Engineer: The target is the bacterial plasmid maintenance system killer protein: MNIYTEDEALIELLEEGCTNDKRYKKLPKDVIKGYIKAYNHLRAATRIEDLFRVGSLHYERLKGNLKDLESVRCTGRWRLIFKSSAIDGSLIITEIELIEISNHYGD

The starting nanobody, numbered sequentially along its chain, is: QVQLVETGGGLVQPGGSLRLSCTASGFTFQKHHMHWVRQAPGKGLEWLSSILWNSRTTSYADSVKGRFTISRDNAKNTLYLQMNSLQPDDTAVYFCARSLGVYFLTDVDYWGQGTQVTVSS

Folding the sequences together gives this model.
């Protein structure tokens, strides 16, 4: 299973714990730690059901204009937004693309 | 200064096609999600389509799915909407919008001035 993103700021947050990107440079430290923890849970997953089994993640598929996207909780109302791909409509995850960290959950 | 300028609107017969463009300047286009929205006469805003910063993740309202195609060219700072099989009820002002987050209602922070599309026989 492959996790990737083309967003350098998301990579910097994983590797360095901080970034100068305007979107995320003011993230609270607990949000960054929650993001890294959420990332590690995604990295350990093999199947979609593995994400449901970690209750603190609060895994969801999104709806409306977001219906191909998924989210897991970093901390509080902060969510990691991502897109997973699976084998032939199975629940076996082959790729996860990280999209963004958002604080607008529930709006 | 942020600018979003829509072009490509006009008058078209039912069943016809138009391609809208939205040219962006004054911000890092490639880091933003982009959206198309329309407002028909006497009606509120209707979200039509979104494309994420990755240029691959797209979504469509049921009313336009299969007829409209969103795309973007980050090298040209331009967003597109290909509109096919146009019907009279597609008559509206069409706006592009940007956001840094995926939640359309709360994360959109800038709209263009719009371009008129009129579909009539």
């Amino acid at each position: 299973m492959n996790i990737y993103t083309e967003d350098e700021a998301l990579i910097e947050l994983l590797e360095e714990g901080c970034t100068n990107d305007k979107r995320y440079k003011k993230l609270p430290k607990d949000v960054i730690k929650g993001y890294i923890k959420a990332y590690n849970h995604l990295r350990a997953a093999t199947r979609i059901e593995d994400l449901f089994r970690v209750g603190s993640l609060h895994y969801e598929r999104l709806k409306g204009n977001l219906k191909d996207l998924e989210s897991v909780r970093c901390t509080g109302r902060w969510r990691l937004i991502f897109k997973s791909s699976a084998i032939d409509g199975s629940l076996i995850i082959t790729e996860i693309e990280l999209i963004e960290i958002s604080n607008h959950y529930g709006d | 200064q942020v600018q979003l300028v829509e072009t490509g609107g006009g008058l078209v017969q039912p069943g016809g096609s138009l391609r809208l463009s939205c040219t962006a300047s004054g911000f890092t286009f490639q880091k933003h999600h982009m959206h198309w929205v329309r407002q028909a006469p006497g009606k509120g805003l209707e979200w039509l389509s979104s494309i994420l910063w990755n240029s691959r993740t797209t979504s469509y309202a049921d009313s336009v799915k299969g007829r409209f195609t969103i795309s973007r060219d980050n090298a040209k700072n331009t967003l597109y909407l290909q509109m096919n099989s146009l019907q009279p009820d597609d008559t509206a002002v069409y706006f592009c919008a940007r956001s840094l987050g995926v939640y359309f209602l709360t994360d959109v922070d800038y709209w263009g001035q719009g371009t008129q599309v009129t579909v009539s026989s």

Analyst: Every structure and outcome here is computed, with no experimental confirmation.

Engineer: The first round makes N54D and V102S in the binder. N54 hydrogen-bonds to target E97. V102 nestles against target L66, L69, I81 and E100, with backbone hydrogen bonds to N65 and E100. Does binding survive intact?

Analyst: No, it is predicted to weaken sharply, with no reliable placement on the target. Serine probably suits that greasy patch poorly, and aspartate may repel E97. The start remains the reference, the best design so far, on which each round builds.

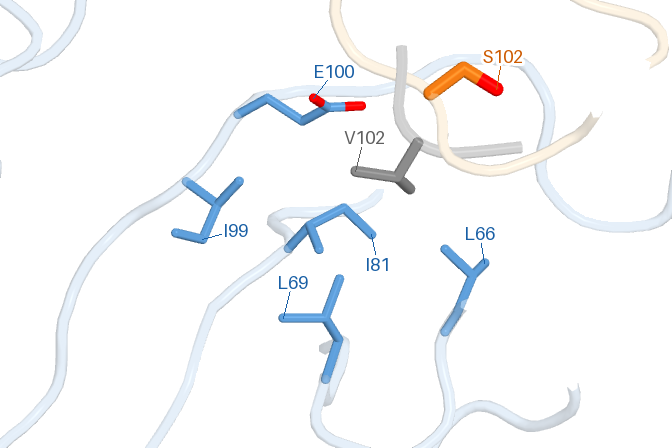
V102S overlaid on the earlier pose, with the old side chain gray, the new one orange, and target L66, L69, I81 and E100 blue. The close-ups each come from a single predicted structure, whose polar contacts are dashed; some don't hold up in repeat predictions, and the text doesn't count them.

Engineer: Binder R56 forms salt bridges with target E6 and E97, while F104 grazes target N65. Should I worry that R56I with F104V might wreck binding?

Analyst: Yes, predicted binding is far worse, and the pose becomes uncertain. Losing the positive charge beside two glutamates is a plausible cause, though F104V may contribute.

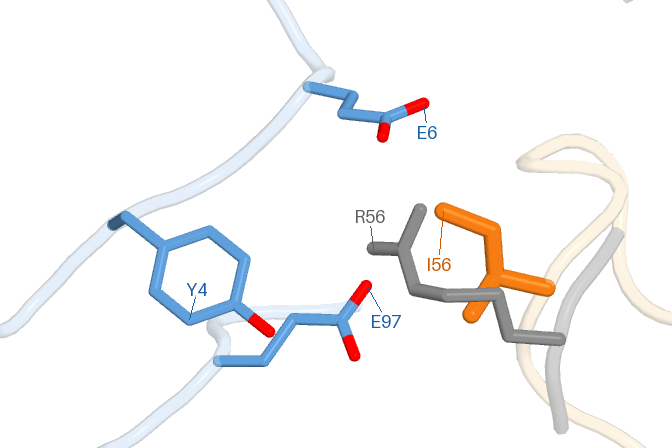
R56I beside target Y4, E6 and E97.

Engineer: Binder H33 hydrogen-bonds to target E100. W53 rests on target E6, D7 and I99 and hydrogen-bonds to the I99 backbone. Characterise H33Y with W53R.

Analyst: Strongly unfavourable in the prediction, with no convincing complex. Tyrosine may be too long for histidine's hydrogen bond, and arginine lacks tryptophan's broad ring.

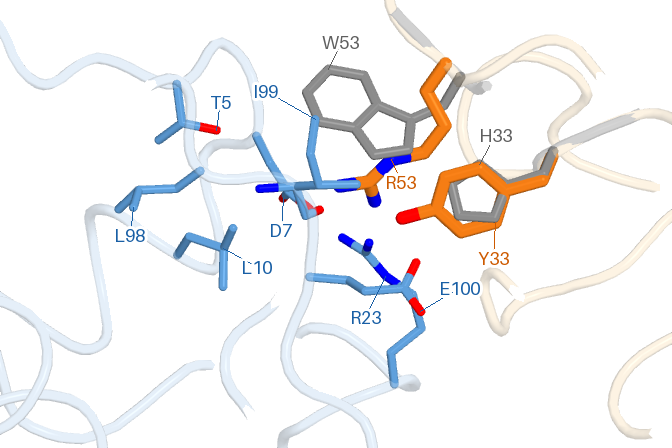
W53R and H33Y overlaid on the earlier pose, near target D7, I99 and E100.

Engineer: Binder D107 touches and hydrogen-bonds to target H104, but lies near the similarly charged target E100. With D107P, is binding tightened or loosened?

Analyst: Greatly loosened, the prediction suggests, with no settled pose. Proline cannot make that side-chain bond and may distort CDR3, apparently outweighing any relief of repulsion.

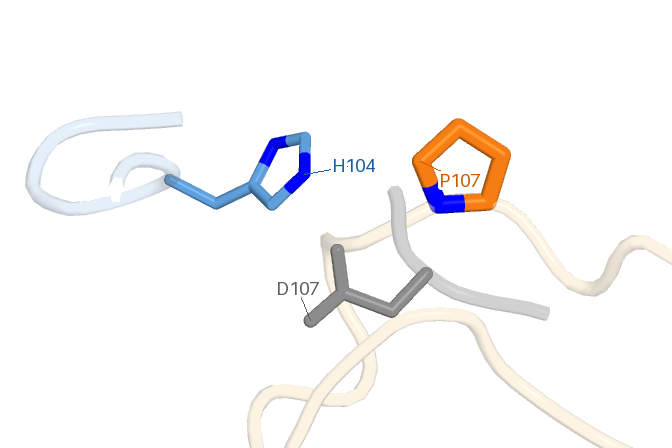
D107P overlaid on the earlier pose, beside target H104.

Engineer: Q30, in the binder's CDR1, has no lasting target contact. Is Q30R expected to enhance or reduce affinity?

Analyst: Expected to enhance it. Arginine reaches target E8 and forms a salt bridge, the likely source of the gain. Packing also shifts around target L62 and L66. The Q30R design becomes the reference.

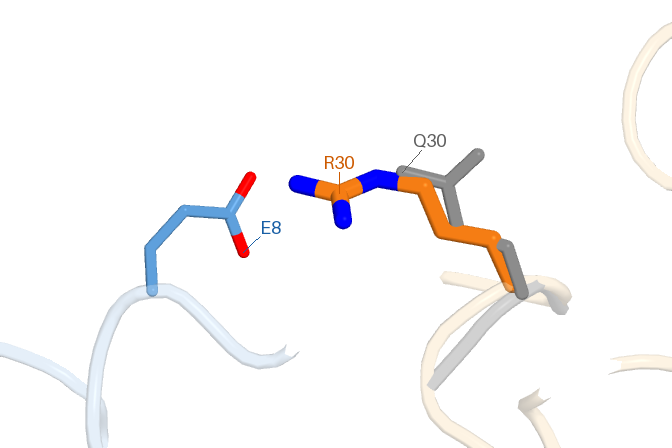
Q30R beside target E8.

Engineer: In CDR2, S50 now touches target L66, and R56 pairs with target E6 and E97. Does binding survive S50V with R56K?

Analyst: Yes, it is predicted to stay about the same. Valine still touches L66, and lysine keeps the E97 bridge while losing E6. A positive charge near E97 may suffice, though the edits could offset each other. Neither is kept.

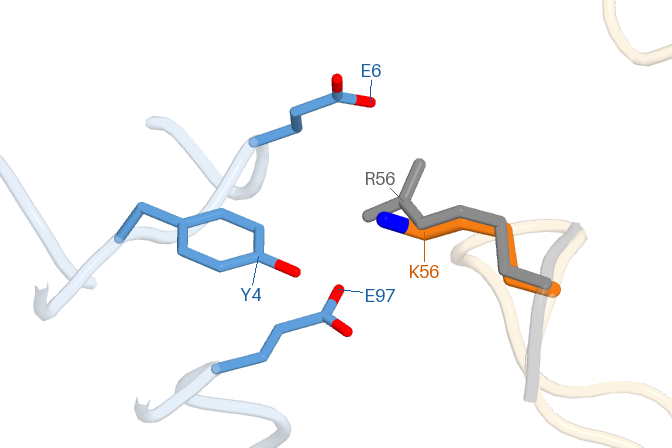
R56K with target Y4, E6 and E97.

Engineer: Binder R30 pairs with target E8, and L52 lies against target L66, L69 and I99. I'm worried about R30G with L52F. Should I be?

Analyst: Yes, binding is predicted to worsen. Phenylalanine keeps leucine's partners, but the E8 bridge disappears, as does one between binder K31 and target D21. The lost charge pairs probably matter, although the larger ring could share the blame.

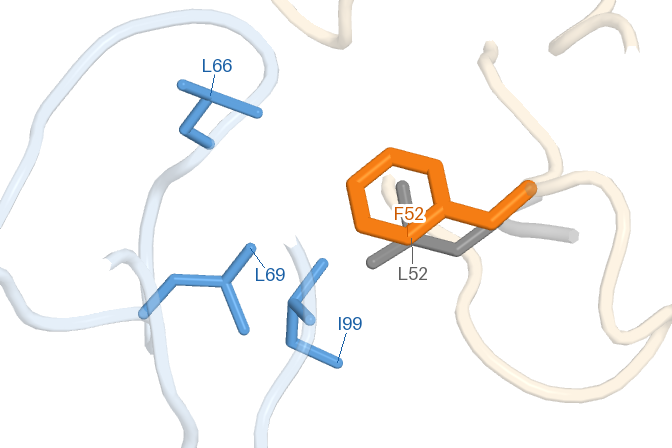
L52F among target L66, L69 and I99.

Engineer: Characterise W53R with F104Y. In the reference, W53 covers target E6, D7 and I99, and F104 leans on target N65.

Analyst: Unfavourable: modelled binding suffers. Arginine bridges to target D7 but sits near the positive target R23 and loses tryptophan's packing and bond to the I99 backbone. Tyrosine only brushes N65. The new bridge seems a poor trade for those contacts.

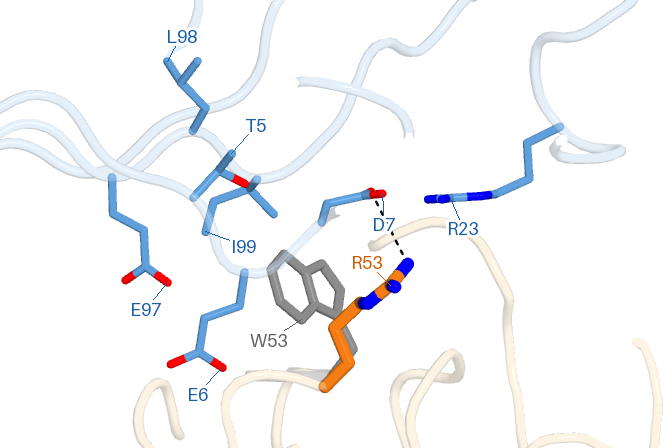
W53R near target E6, D7, R23 and I99.

Engineer: H33Y and W53R now go onto the reference carrying R30, again replacing the partners of target E100 and of E6, D7 and I99. Is binding tightened or loosened?

Analyst: Much loosened in the prediction, with no dependable pose. W53R does less harm when paired with F104Y, which hints that H33Y carries its own cost.

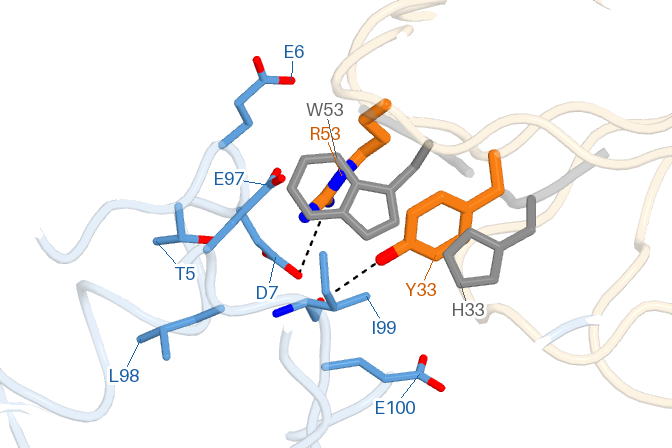
W53R and H33Y with target E6, D7, I99 and E100.

Engineer: L100, in the binder's CDR3, rests against target R23. Is L100Y expected to raise or lower affinity?

Analyst: Expected to do neither. Tyrosine trades that contact for a hydrogen bond to target H104, while packing around target L62 and L66 rearranges. Gains and losses may cancel, and the reference keeps leucine.

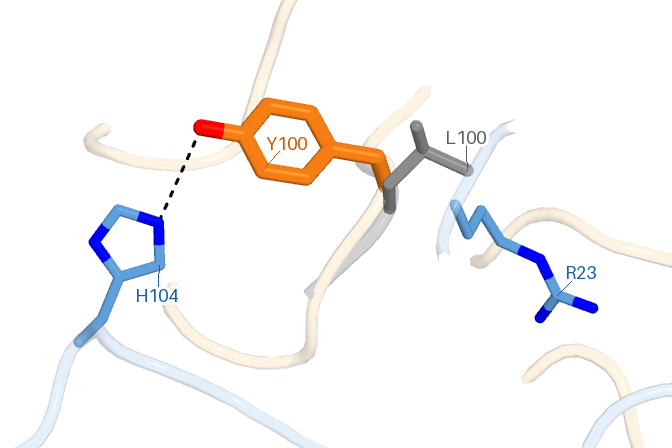
L100Y with target R23 and H104.

Engineer: Binder H33 bonds to target E100, and L52 contacts target L66, L69 and I99. Does binding survive H33R with L52V?

Analyst: No, it is computed to weaken severely, leaving no clear pose. Arginine might not fit despite complementing E100's charge, or valine might fall short of the hydrophobic patch.

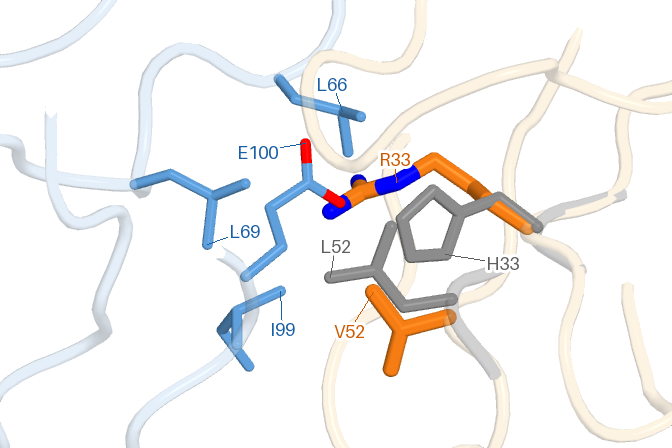
L52V and H33R overlaid on the earlier pose, near target L66, L69, I99 and E100.

Engineer: Binder K31 pairs with target D21 but sits near the positive target R23. R56 bridges to target E6 and E97. Should K31H with R56L worry me?

Analyst: Yes, predicted binding falls steeply, and the placement is unreliable. Both variants with a hydrophobic residue at 56 fare badly while the lysine variant holds, suggesting that charge matters there. None tests that position alone, however.

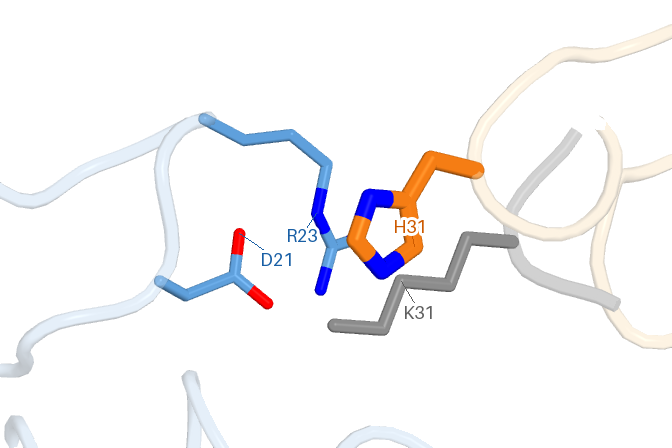
K31H beside target D21 and R23.

Engineer: Binder V102 sits among target L62, L66, L69, I81 and E100, its backbone bonded to E100. Characterise V102W.

Analyst: Very unfavourable for predicted binding, and no trustworthy pose emerges. Tryptophan is hydrophobic too, so the likely problem is too much bulk for the space.

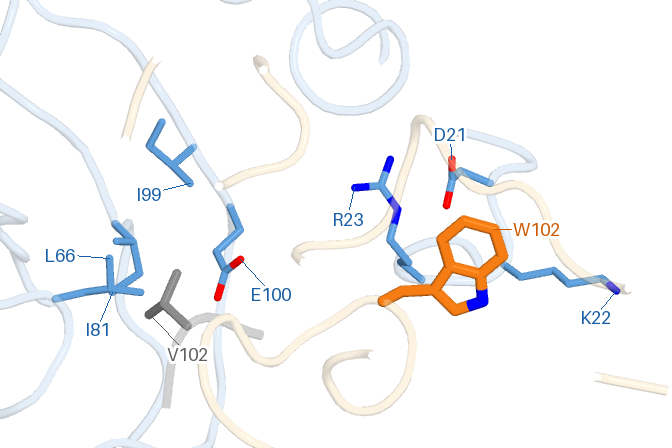
V102W overlaid on the earlier pose, with target R23, L66, I81, I99 and E100.

Engineer: Binder K31 lies by target D21 and R23, and L100 touches that same arginine. With K31D and L100Y, is binding tightened or loosened?

Analyst: Tightened, by the look of the prediction. D31 settles against R23 in a salt bridge, while Y100 only skims target E100. L100Y alone is neutral, so the charge reversal probably drives the gain. There are costs: D31 is near the negative D21, binder R30 loses its bridge to target E8, and binder D107 its hydrogen bond to target H104. Both edits join the reference.

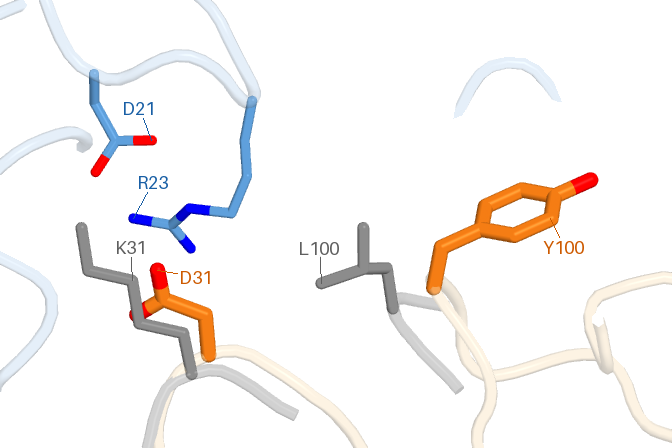
K31D and L100Y with target D21 and R23.

Engineer: In CDR3, G101 lightly touches target E100, and F104 rests on target N65. Is G101R with F104T expected to enhance or reduce affinity?

Analyst: Expected to reduce it greatly, with no credible pose. The loop may need glycine's small size or flexibility, or the aromatic ring at 104. This round cannot separate them.

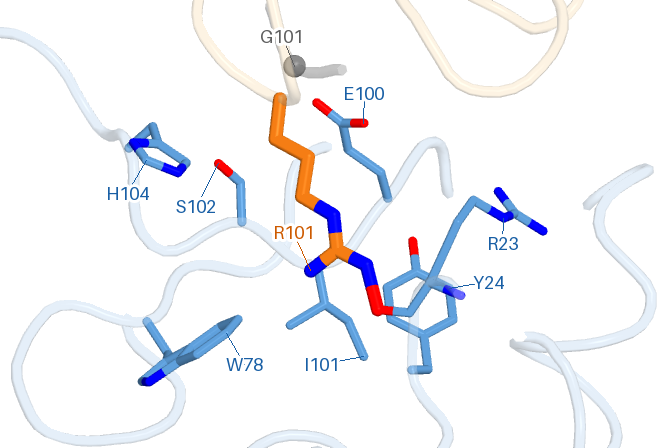
G101R near target R23, W78, E100 and H104.

Engineer: Does binding survive V102Y with F104Q? They replace the valine beside target L62, L66, L69, I81 and E100, and the ring against target N65.

Analyst: No, modelled binding is far weaker and the pose unresolved. That fits the crowding suspected with V102W, though losing the ring at 104 may also hurt.

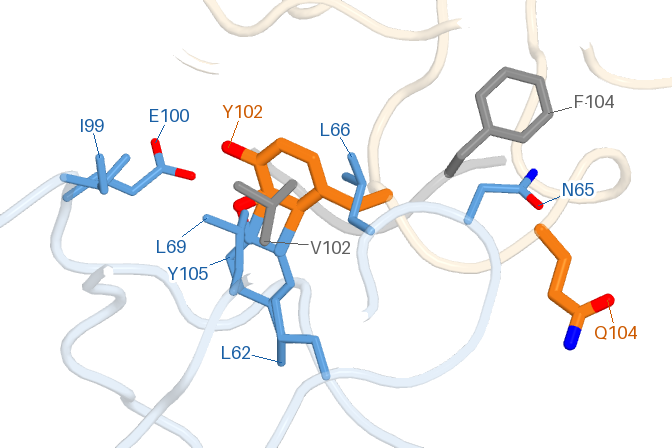
V102Y and F104Q with target L62, N65, L66, L69 and E100.

Engineer: L52H changes the CDR2 leucine facing target L66, L69 and I99. Should I fear for binding?

Analyst: Yes, it is predicted to worsen drastically, without a well-defined complex. A polar histidine is probably a poor match for those hydrocarbon side chains.

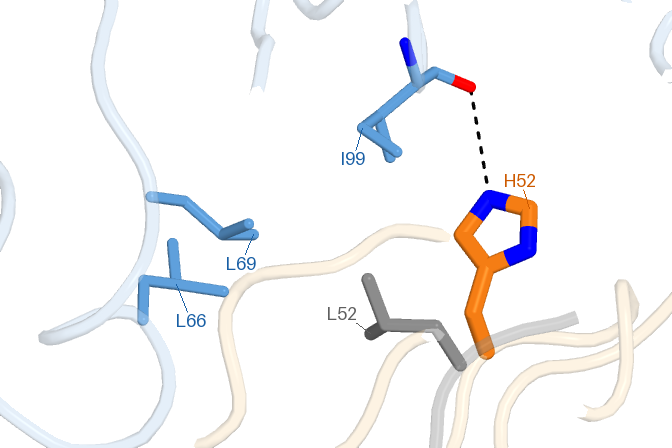
L52H among target L66, L69 and I99.

Engineer: Binder S59 hydrogen-bonds to the backbone of target N65, and Y103 lies against target L62 and H104. Characterise S59Y with Y103W.

Analyst: Favourable: predicted binding improves. Y59 spreads over target N65, L66 and D68, hydrogen-bonding to D68. W103 keeps the old partners and adds target L66 and Y105. Binder F104 also reaches L66, while L52 and V102 lose it, and V102 leaves L62. The larger rings plausibly cover this surface better, but neither earns credit alone. Both are kept.

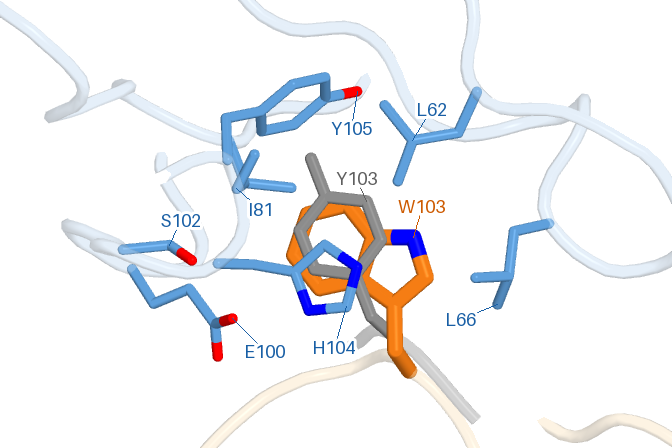
Y103W with target L62, L66, H104 and Y105.

Engineer: Which design ranks highest overall?

Analyst: The one carrying Q30R, K31D, S59Y, L100Y and Y103W. It is predicted to bind far better than the start, with moderate confidence in its interface: QVQLVETGGGLVQPGGSLRLSCTASGFTFRDHHMHWVRQAPGKGLEWLSSILWNSRTTYYADSVKGRFTISRDNAKNTLYLQMNSLQPDDTAVYFCARSYGVWFLTDVDYWGQGTQVTVSS

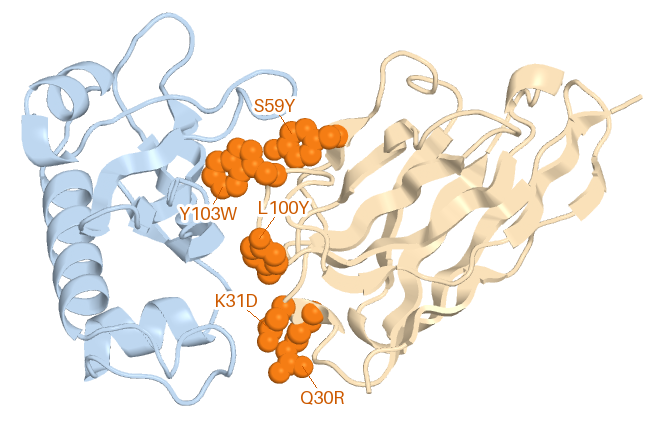
The whole final complex, with the target pale blue, the binder pale orange and side chains that differ from the start as orange spheres.

Engineer: What does this target want from a binder?

Analyst: The predictions favour polar partners for its acidic residues: binder H33 for target E100, N54 for E97, and a positive side chain at 56 for E97 and, with arginine, E6. They favour tryptophan at 53 against target I99 and its backbone, and aspartate at 31 facing target R23. Arginine at 30 helps when introduced, though its bridge does not persist.

Around the target's hydrophobic patch, they favour compact valine at binder 102 and leucine at 52, with large aromatics at 59 and 103, tested only together, covering the nearby loops. They argue against bulk at 102, histidine at 52 and proline at 107. Less directly, paired edits warn against making 56 hydrophobic or replacing binder H33, W53 or G101.